The target is Cx9C motif-containing protein 4, from Euphyllophyta: MAQPSKEPCKKEACDIQACLTKNNFIPQKCLRFIEALQSCCEHCEYKSTHCASVSGLLKQKPKSKAT

The starting binder is an antibody Fv: VH: QVQLQESGPGLVKPSETLSLTCTVSGGSVINRYSSWGWIRQPPGKGLEWIGSIFPNGNPIYNPSLKSRVTISVDTSKNQFSLKMNSMTAADTAVYYCARHQSDYDDDDDDVSGNFFDYWGQGTLVTVSS VL: QSALTQPPSVSGAPGQRVAISCTGSSAKIGTGIYVHWYQQLPRTAPKLLIYGKNKRPSGVPDRFSGSQSGTSASLVITGLQPEDEADYFCQSVDQKQAALVFGTGTKVTVL

The two are predicted to dock like this:
Amino acid sequence: MAQPSKEPCKKEACDIQACLTKNNFIPQKCLRFIEALQSCCEHCEYKSTHCASVSGLLKQKPKSKAT
Amino acid sequence: QVQLQESGPGLVKPSETLSLTCTVSGGSVINRYSSWGWIRQPPGKGLEWIGSIFPNGNPIYNPSLKSRVTISVDTSKNQFSLKMNSMTAADTAVYYCARHQSDYDDDDDDVSGNFFDYWGQGTLVTVSS
Amino acid sequence: QSALTQPPSVSGAPGQRVAISCTGSSAKIGTGIYVHWYQQLPRTAPKLLIYGKNKRPSGVPDRFSGSQSGTSASLVITGLQPEDEADYFCQSVDQKQAALVFGTGTKVTVL
Repeated sequence: MAQPSKEPCKKEACDIQACLTKNNFIPQKCLRFIEALQSCCEHCEYKSTHCASVSGLLKQKPKSKAT
Repeated sequence: QVQLQESGPGLVKPSETLSLTCTVSGGSVINRYSSWGWIRQPPGKGLEWIGSIFPNGNPIYNPSLKSRVTISVDTSKNQFSLKMNSMTAADTAVYYCARHQSDYDDDDDDVSGNFFDYWGQGTLVTVSS
Repeated sequence: QSALTQPPSVSGAPGQRVAISCTGSSAKIGTGIYVHWYQQLPRTAPKLLIYGKNKRPSGVPDRFSGSQSGTSASLVITGLQPEDEADYFCQSVDQKQAALVFGTGTKVTVL
């Protein structure tokens, strides 16, 4: 991302964006990074701008793989 | 099947914020395979992707617009929304919401990528003083 | 923003073949980066026409076909019909800009 941030979960959010871009925006190829962001957001009780727009969705954990 | 409908004002004053909502029917806005995007088209011109929100709830924005765009989801209303700050005459366009997804298969390494398979009808937003 | 390049217009008589090119950098069209195509009839929303370089969704006639090689993609319409008069856009991912990108658009005119 553009500049350093003191907010929690910035690295995890950036890792997902990088993974999605590399994998043609296909979320199923980026599940481990999605799980890392979920864990980070749970630890900070969703008190980060990187968690705010997605708090409801992140609480609904997907299955380990989609078929 | 899946249908999308844009709603919001057709006229916005310069420097003000555009707020649009897309209502999804025939399917859930929460979906492990689908992402939800906003695209605009100035009259007589081409298409520009504004941004999308992905199944993990993570929004990704066009870098040229990122500083003034917010996309969010309201799961209780089965909607997703666009806010765009600091509107100017150059932002006059038809705004579309759209679903995009991939044809991912665990057994297939050759995935077609991310394509927009359902579109709303579009709504004209005019920025006028 | 850097768009995929398409010719501004192409034309053909009914029954003829027309082809629309879509070109870009290797960050936009290349290995693992597939091009999709949309048809936009006058005063309507775009509609998915071809995805994954050469796949047709249900309901799209087989006279529409796509291909991709190198940093270029092509949409071909055979047996051109009056209802094919529309704007056509290609689309892919720009891996360097981290963005979804559209082509500049091509107007097909049926003579």

Residues are numbered sequentially along each chain, not by an antibody scheme. All structures and binding changes here come from a computational model, and none is measured.

The site is mostly helical, with a loop at target N24, F25 and I26. Heavy F54, I60 and N114 and light V93 and L100 gather around target F25. Nearby lie the target's nonpolar I16, L20, L31, I34, L37 and L57. The starting binder is the first lead.

What do heavy I60V in CDR-H2 and heavy N114R in CDR-H3 do?

Prediction: The design is less likely to bind, by the model. Heavy I60 lies against target Q17 and F25, while heavy N114 hydrogen-bonds to the F25 backbone. A shorter side chain and a long, charged one could each disturb this cluster, but the variant has no reliable pose to show how.

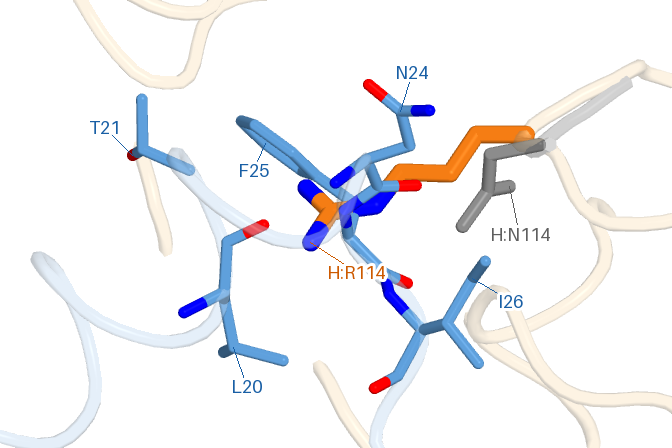
Heavy N114R, laid onto the earlier pose near target N24, F25 and I26, with the old side chain gray, the new one orange and target residues blue, as in all close-ups. Only one of the repeated predictions is pictured each time, with dashes for its possible hydrogen bonds; the text counts only contacts that most of the models share.

How about heavy Y104F with light V93G and D94N, in the two CDR3 loops?

Prediction: Computed binding goes down. In the lead, heavy Y104 meets target Q28, light V93 covers target N24 and F25, and light D94 has no lasting contact. Glycine removes the valine's packing surface, a plausible cost, though the new pose is too uncertain to assign blame.

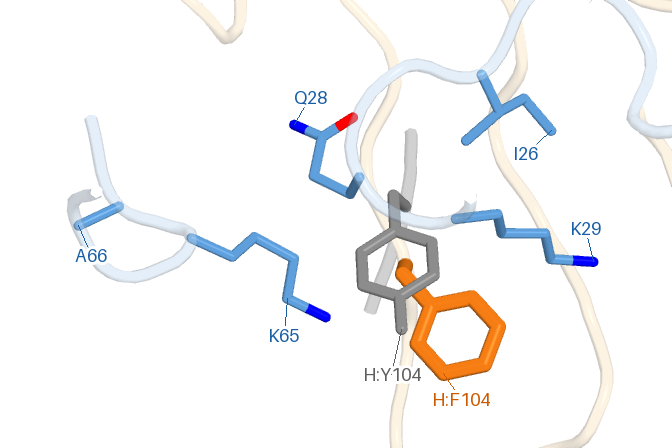
Heavy Y104F near target I26, Q28 and K29.

What follows from light L100D in CDR-L3?

Prediction: Predicted affinity is lower. The leucine rests on target F25, and the model cannot place the variant confidently. A charged group is probably a poor substitute against that aromatic ring.

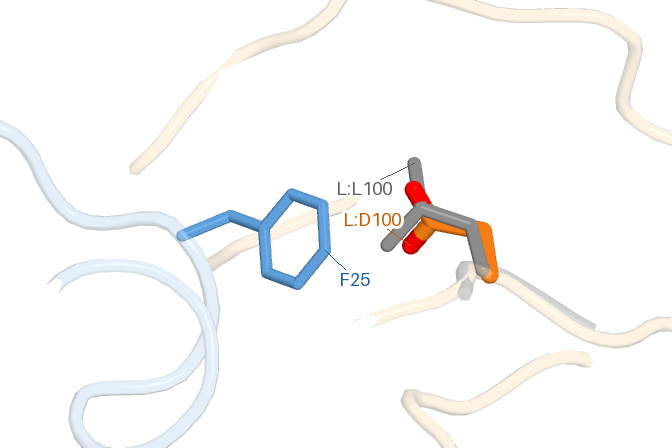
Light L100D, laid onto the earlier pose beside target F25.

What does heavy N56G do in CDR-H2?

Prediction: It comes out ahead in the prediction and becomes the current lead. The asparagine presses on target I34, whereas glycine only grazes target I34, L37, S53 and V54. Light Q95 also gains contact with target N24. Removing a polar side chain from this largely nonpolar spot may let the loop settle.

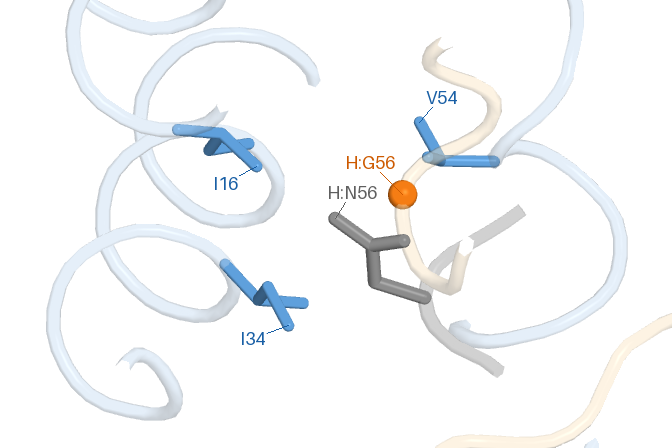
Heavy N56G near target I16, I34 and V54.

How do heavy R32Y in CDR-H1 and heavy N114M fare?

Prediction: Computed binding is about the same, and the lead stays. Tyrosine trades a salt bridge with target E35 for broad packing that includes target L31, I34 and L57. Methionine lies along target F25, I26 and P27 but gives up hydrogen bonds to the N24 and F25 backbone. Gains and losses may cancel.

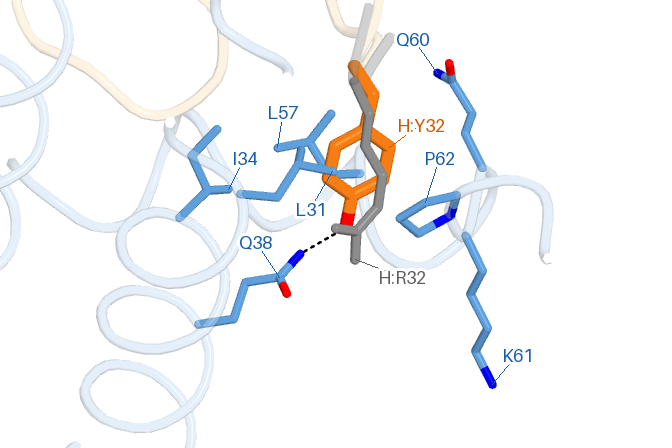
Heavy R32Y near target L31, I34, L57 and Q60.

What of heavy G57L in CDR-H2 with heavy V111T in CDR-H3?

Prediction: The pair falls behind in the prediction, without a dependable pose. In the lead, heavy G57 skims target S53 and heavy V111 sits against target I26. Leucine might crowd the loop, or threonine's hydroxyl might suit I26 poorly.

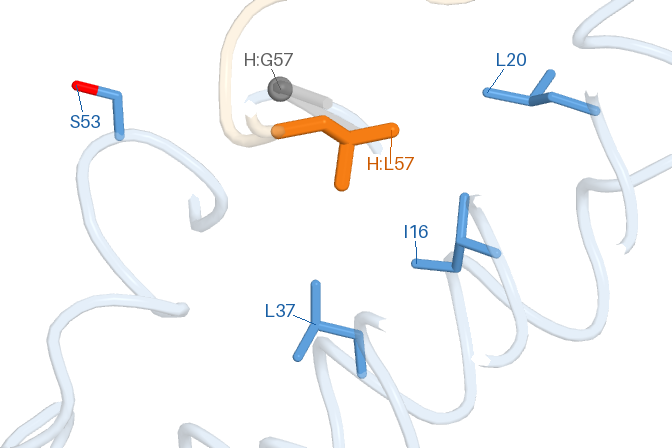
Heavy G57L near target I16, L20, L37 and S53.

What happens with heavy S102G, Y104D and N114G, all in CDR-H3?

Prediction: The model finds binding less likely. Heavy G102 keeps a backbone hydrogen bond to target Q28 but leaves I26. Heavy D104 loses the tyrosine's contact with target Q28, and heavy G114 loses the asparagine's hydrogen bonds. New contacts elsewhere apparently cannot compensate.

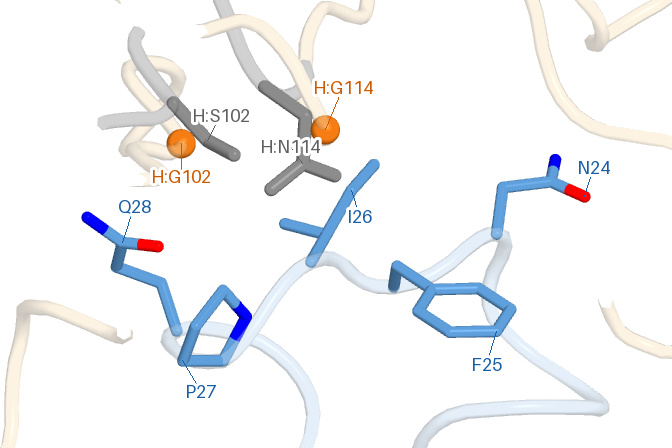
Heavy S102G and N114G along target N24 to Q28.

What comes of heavy N31S in CDR-H1 and heavy N58I in CDR-H2?

Prediction: Predicted affinity is much higher, and both mutations enter the current lead. Heavy N58 only brushes target A13 and Q17, while isoleucine packs against A13, I16 and Q17. Heavy S31 stays peripheral, and heavy R32 gains contact with target L31. The nonpolar fit at heavy 58 is the likelier cause, though the two changes are not separated.

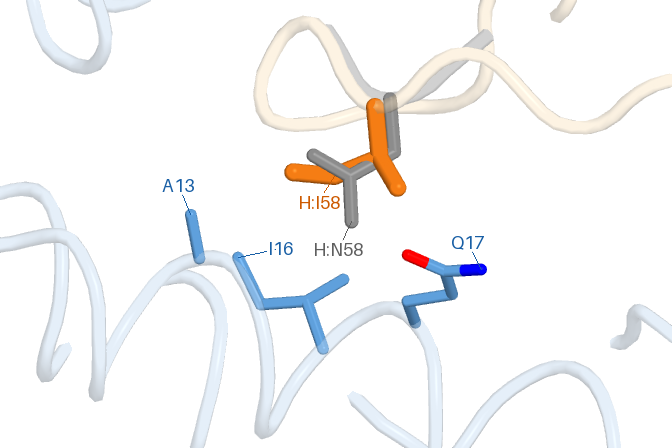
Heavy N58I beside target A13, I16 and Q17.

What about heavy R32I and Y33E in CDR-H1, with heavy D106E in CDR-H3?

Prediction: Computed binding goes up, and all three are carried forward. Isoleucine loses a backbone hydrogen bond to target Q60 but extends the packing from target L31 to I34 and L57. Heavy E33 gives up the tyrosine's contacts with target Q28, P62 and K63, and heavy 106 makes no stable contact either way. Covering the nonpolar patch plausibly explains the gain.

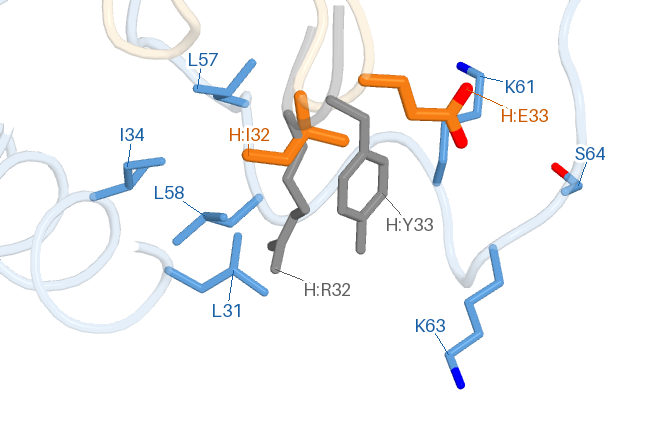
Heavy R32I and Y33E near target L31, I34, L57 and K63.

How does heavy I58F compare?

Prediction: It comes out far behind in the prediction. Phenylalanine still meets target A13 and Q17 but misses I16, and heavy I32 loses target L57. Both side chains are hydrophobic, so shape probably decides: the larger, flat ring seems to fit this helix less well.

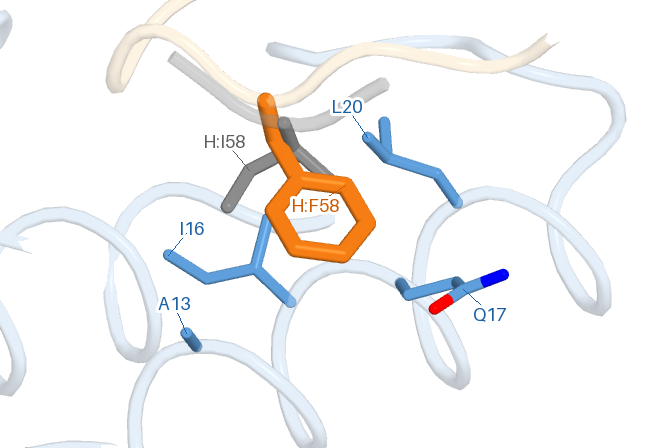
Heavy I58F near target A13, I16, Q17 and L20.

What do heavy F54G and G57P do together with light I33A in CDR-L1?

Prediction: Predicted affinity is roughly unchanged, so none is kept. Glycine surrenders the ring's packing on target L20 and F25, but heavy W49 now meets F25, and proline reaches target A13, L37 and H50. Light 33 brushes target N24 as before. The new packing may offset what is lost.

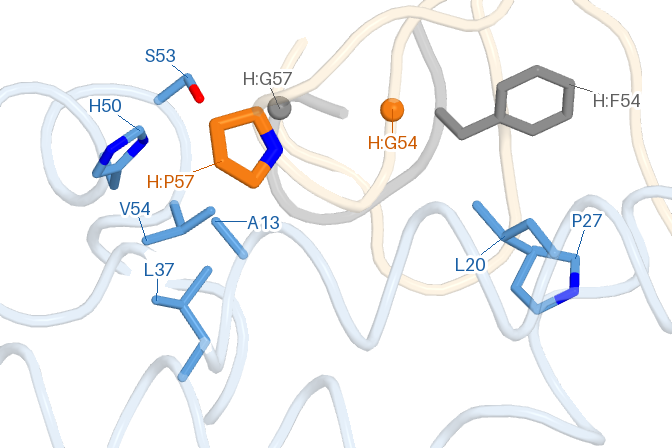
Heavy G57P and F54G near target A13, L20, L37 and H50.

What results from heavy G113L and F116K in CDR-H3?

Prediction: This design is less likely to bind, by the model. Heavy G113 only grazes target I26, and neither new residue holds a target contact. Yet heavy V111 loses target I26, and heavy N114 loses its hydrogen bond to target F25, which suggests a change in loop shape.

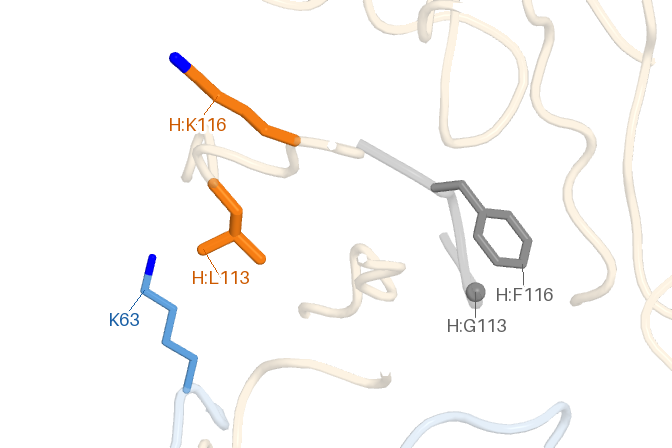
Heavy G113L and F116K with target K63, the old binder laid onto the new pose.

How does light Q95Y in CDR-L3 fare?

Prediction: The model sees little difference, and the lead stands. Glutamine packs against target N24, which tyrosine only skims, so this contact seems to matter little.

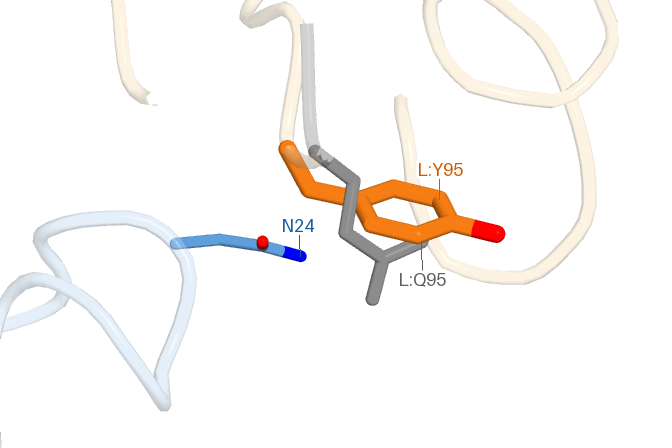
Light Q95Y beside target N24.

And heavy S31T?

Prediction: Computed binding holds about level, and serine stays. Threonine turns a glancing contact with target Q60 into a hydrogen bond. Such a bond may gain little over bonding to water.

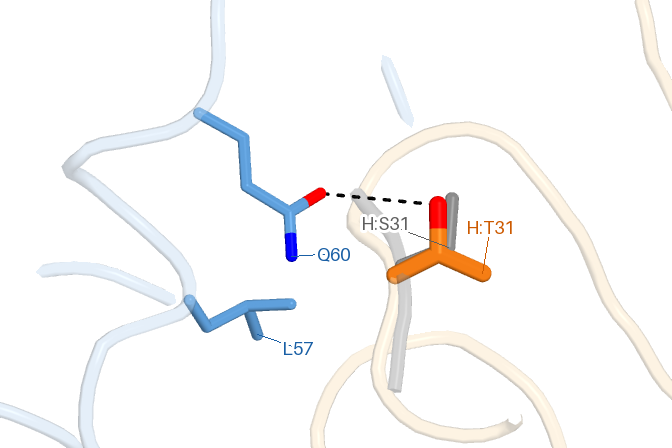
Heavy S31T near target L57 and Q60.

What does light L100N do?

Prediction: Predicted affinity drops. Asparagine still touches target F25, but heavy N114 loses its hydrogen bonds to target N24 and F25, and heavy S102 its bond to Q28. Although other contacts form, neither aspartate nor neutral asparagine matches leucine, suggesting that this position needs a nonpolar side chain.

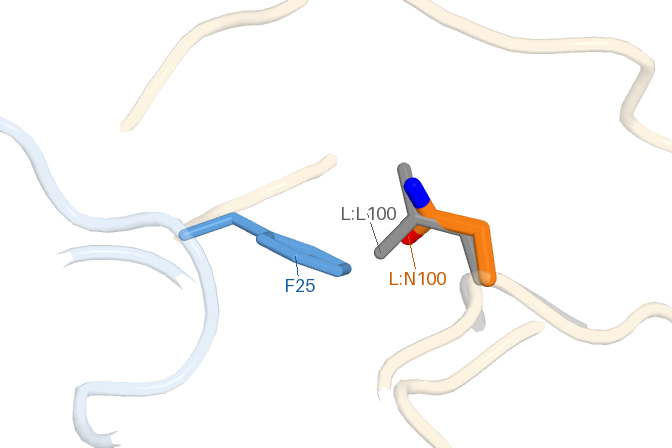
Light L100N beside target F25.

What follows from heavy E33K with heavy N114F?

Prediction: The design comes out behind in the prediction. Lysine makes only a faint new contact with target Q28. Phenylalanine lies against target F25 and I26 but cannot replace the asparagine's hydrogen bonds. Their loss may contribute, as may the charge reversal.

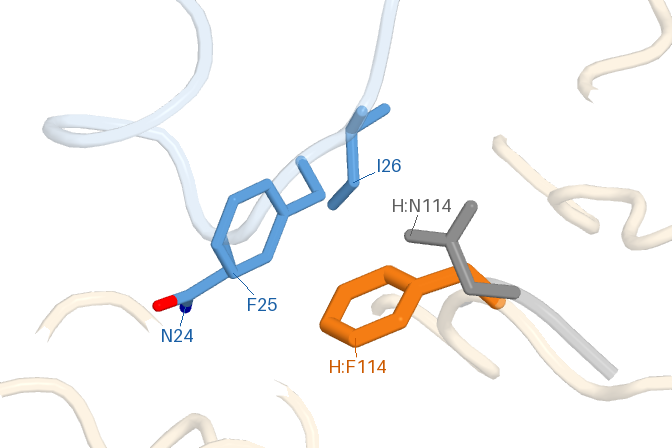
Heavy N114F near target N24, F25 and I26.

What happens with heavy G56V and P59S in CDR-H2?

Prediction: Computed binding falls steeply. Valine presses on target L37 where glycine skims a wider surface, and heavy I32 loses target L31 and L57. Heavy 59 grazes target Q17 either way. Since asparagine also trails glycine at heavy 56, a side chain there probably gets in the way, though losing the rigid proline may matter too.

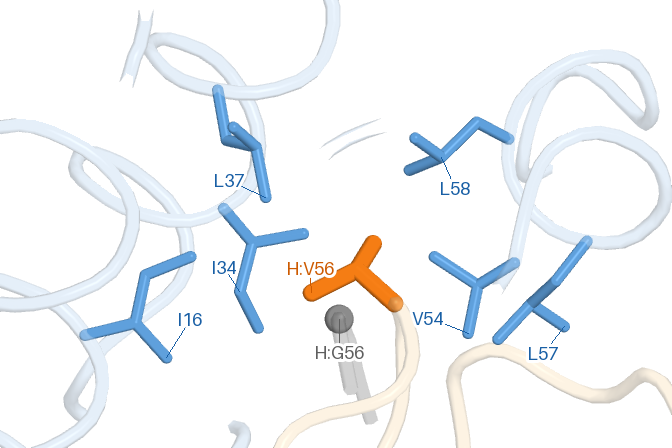
Heavy G56V near target I34, L37, V54 and L57.

The best design overall carries heavy N31S, R32I, Y33E, N56G, N58I and D106E. Its predicted affinity is far higher than the starting binder's, and its modelled interface is moderately confident.

Its sequence is: VH: QVQLQESGPGLVKPSETLSLTCTVSGGSVISIESSWGWIRQPPGKGLEWIGSIFPGGIPIYNPSLKSRVTISVDTSKNQFSLKMNSMTAADTAVYYCARHQSDYDEDDDDVSGNFFDYWGQGTLVTVSS VL: QSALTQPPSVSGAPGQRVAISCTGSSAKIGTGIYVHWYQQLPRTAPKLLIYGKNKRPSGVPDRFSGSQSGTSASLVITGLQPEDEADYFCQSVDQKQAALVFGTGTKVTVL

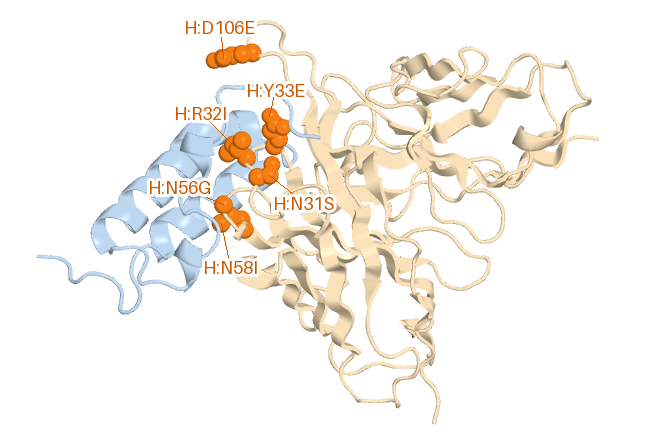
The final complex, with the target pale blue, the binder pale orange and side chains that differ from the start as orange spheres.

For this target, the predictions favor nonpolar side chains of the right shape. Isoleucine at heavy 58 fits target A13, I16 and Q17, and isoleucine at heavy 32 covers target L31, I34 and L57, although both arrive alongside other mutations. At heavy 56, glycine does best.

Around target F25, the predictions favor leucine at light 100, accompanied by heavy F54, heavy I60 and light V93. Asparagine at heavy 114 bonds to the target's loop backbone, and no design replacing it comes out ahead. Heavy V111 on target I26 and heavy S102 and Y104 at target Q28 extend the interface.

The changes to avoid, by the model, are aspartate or asparagine at light 100, phenylalanine at heavy 58 and probably added bulk at heavy 56. The substitutions heavy S31T and light Q95Y offer no predicted gain.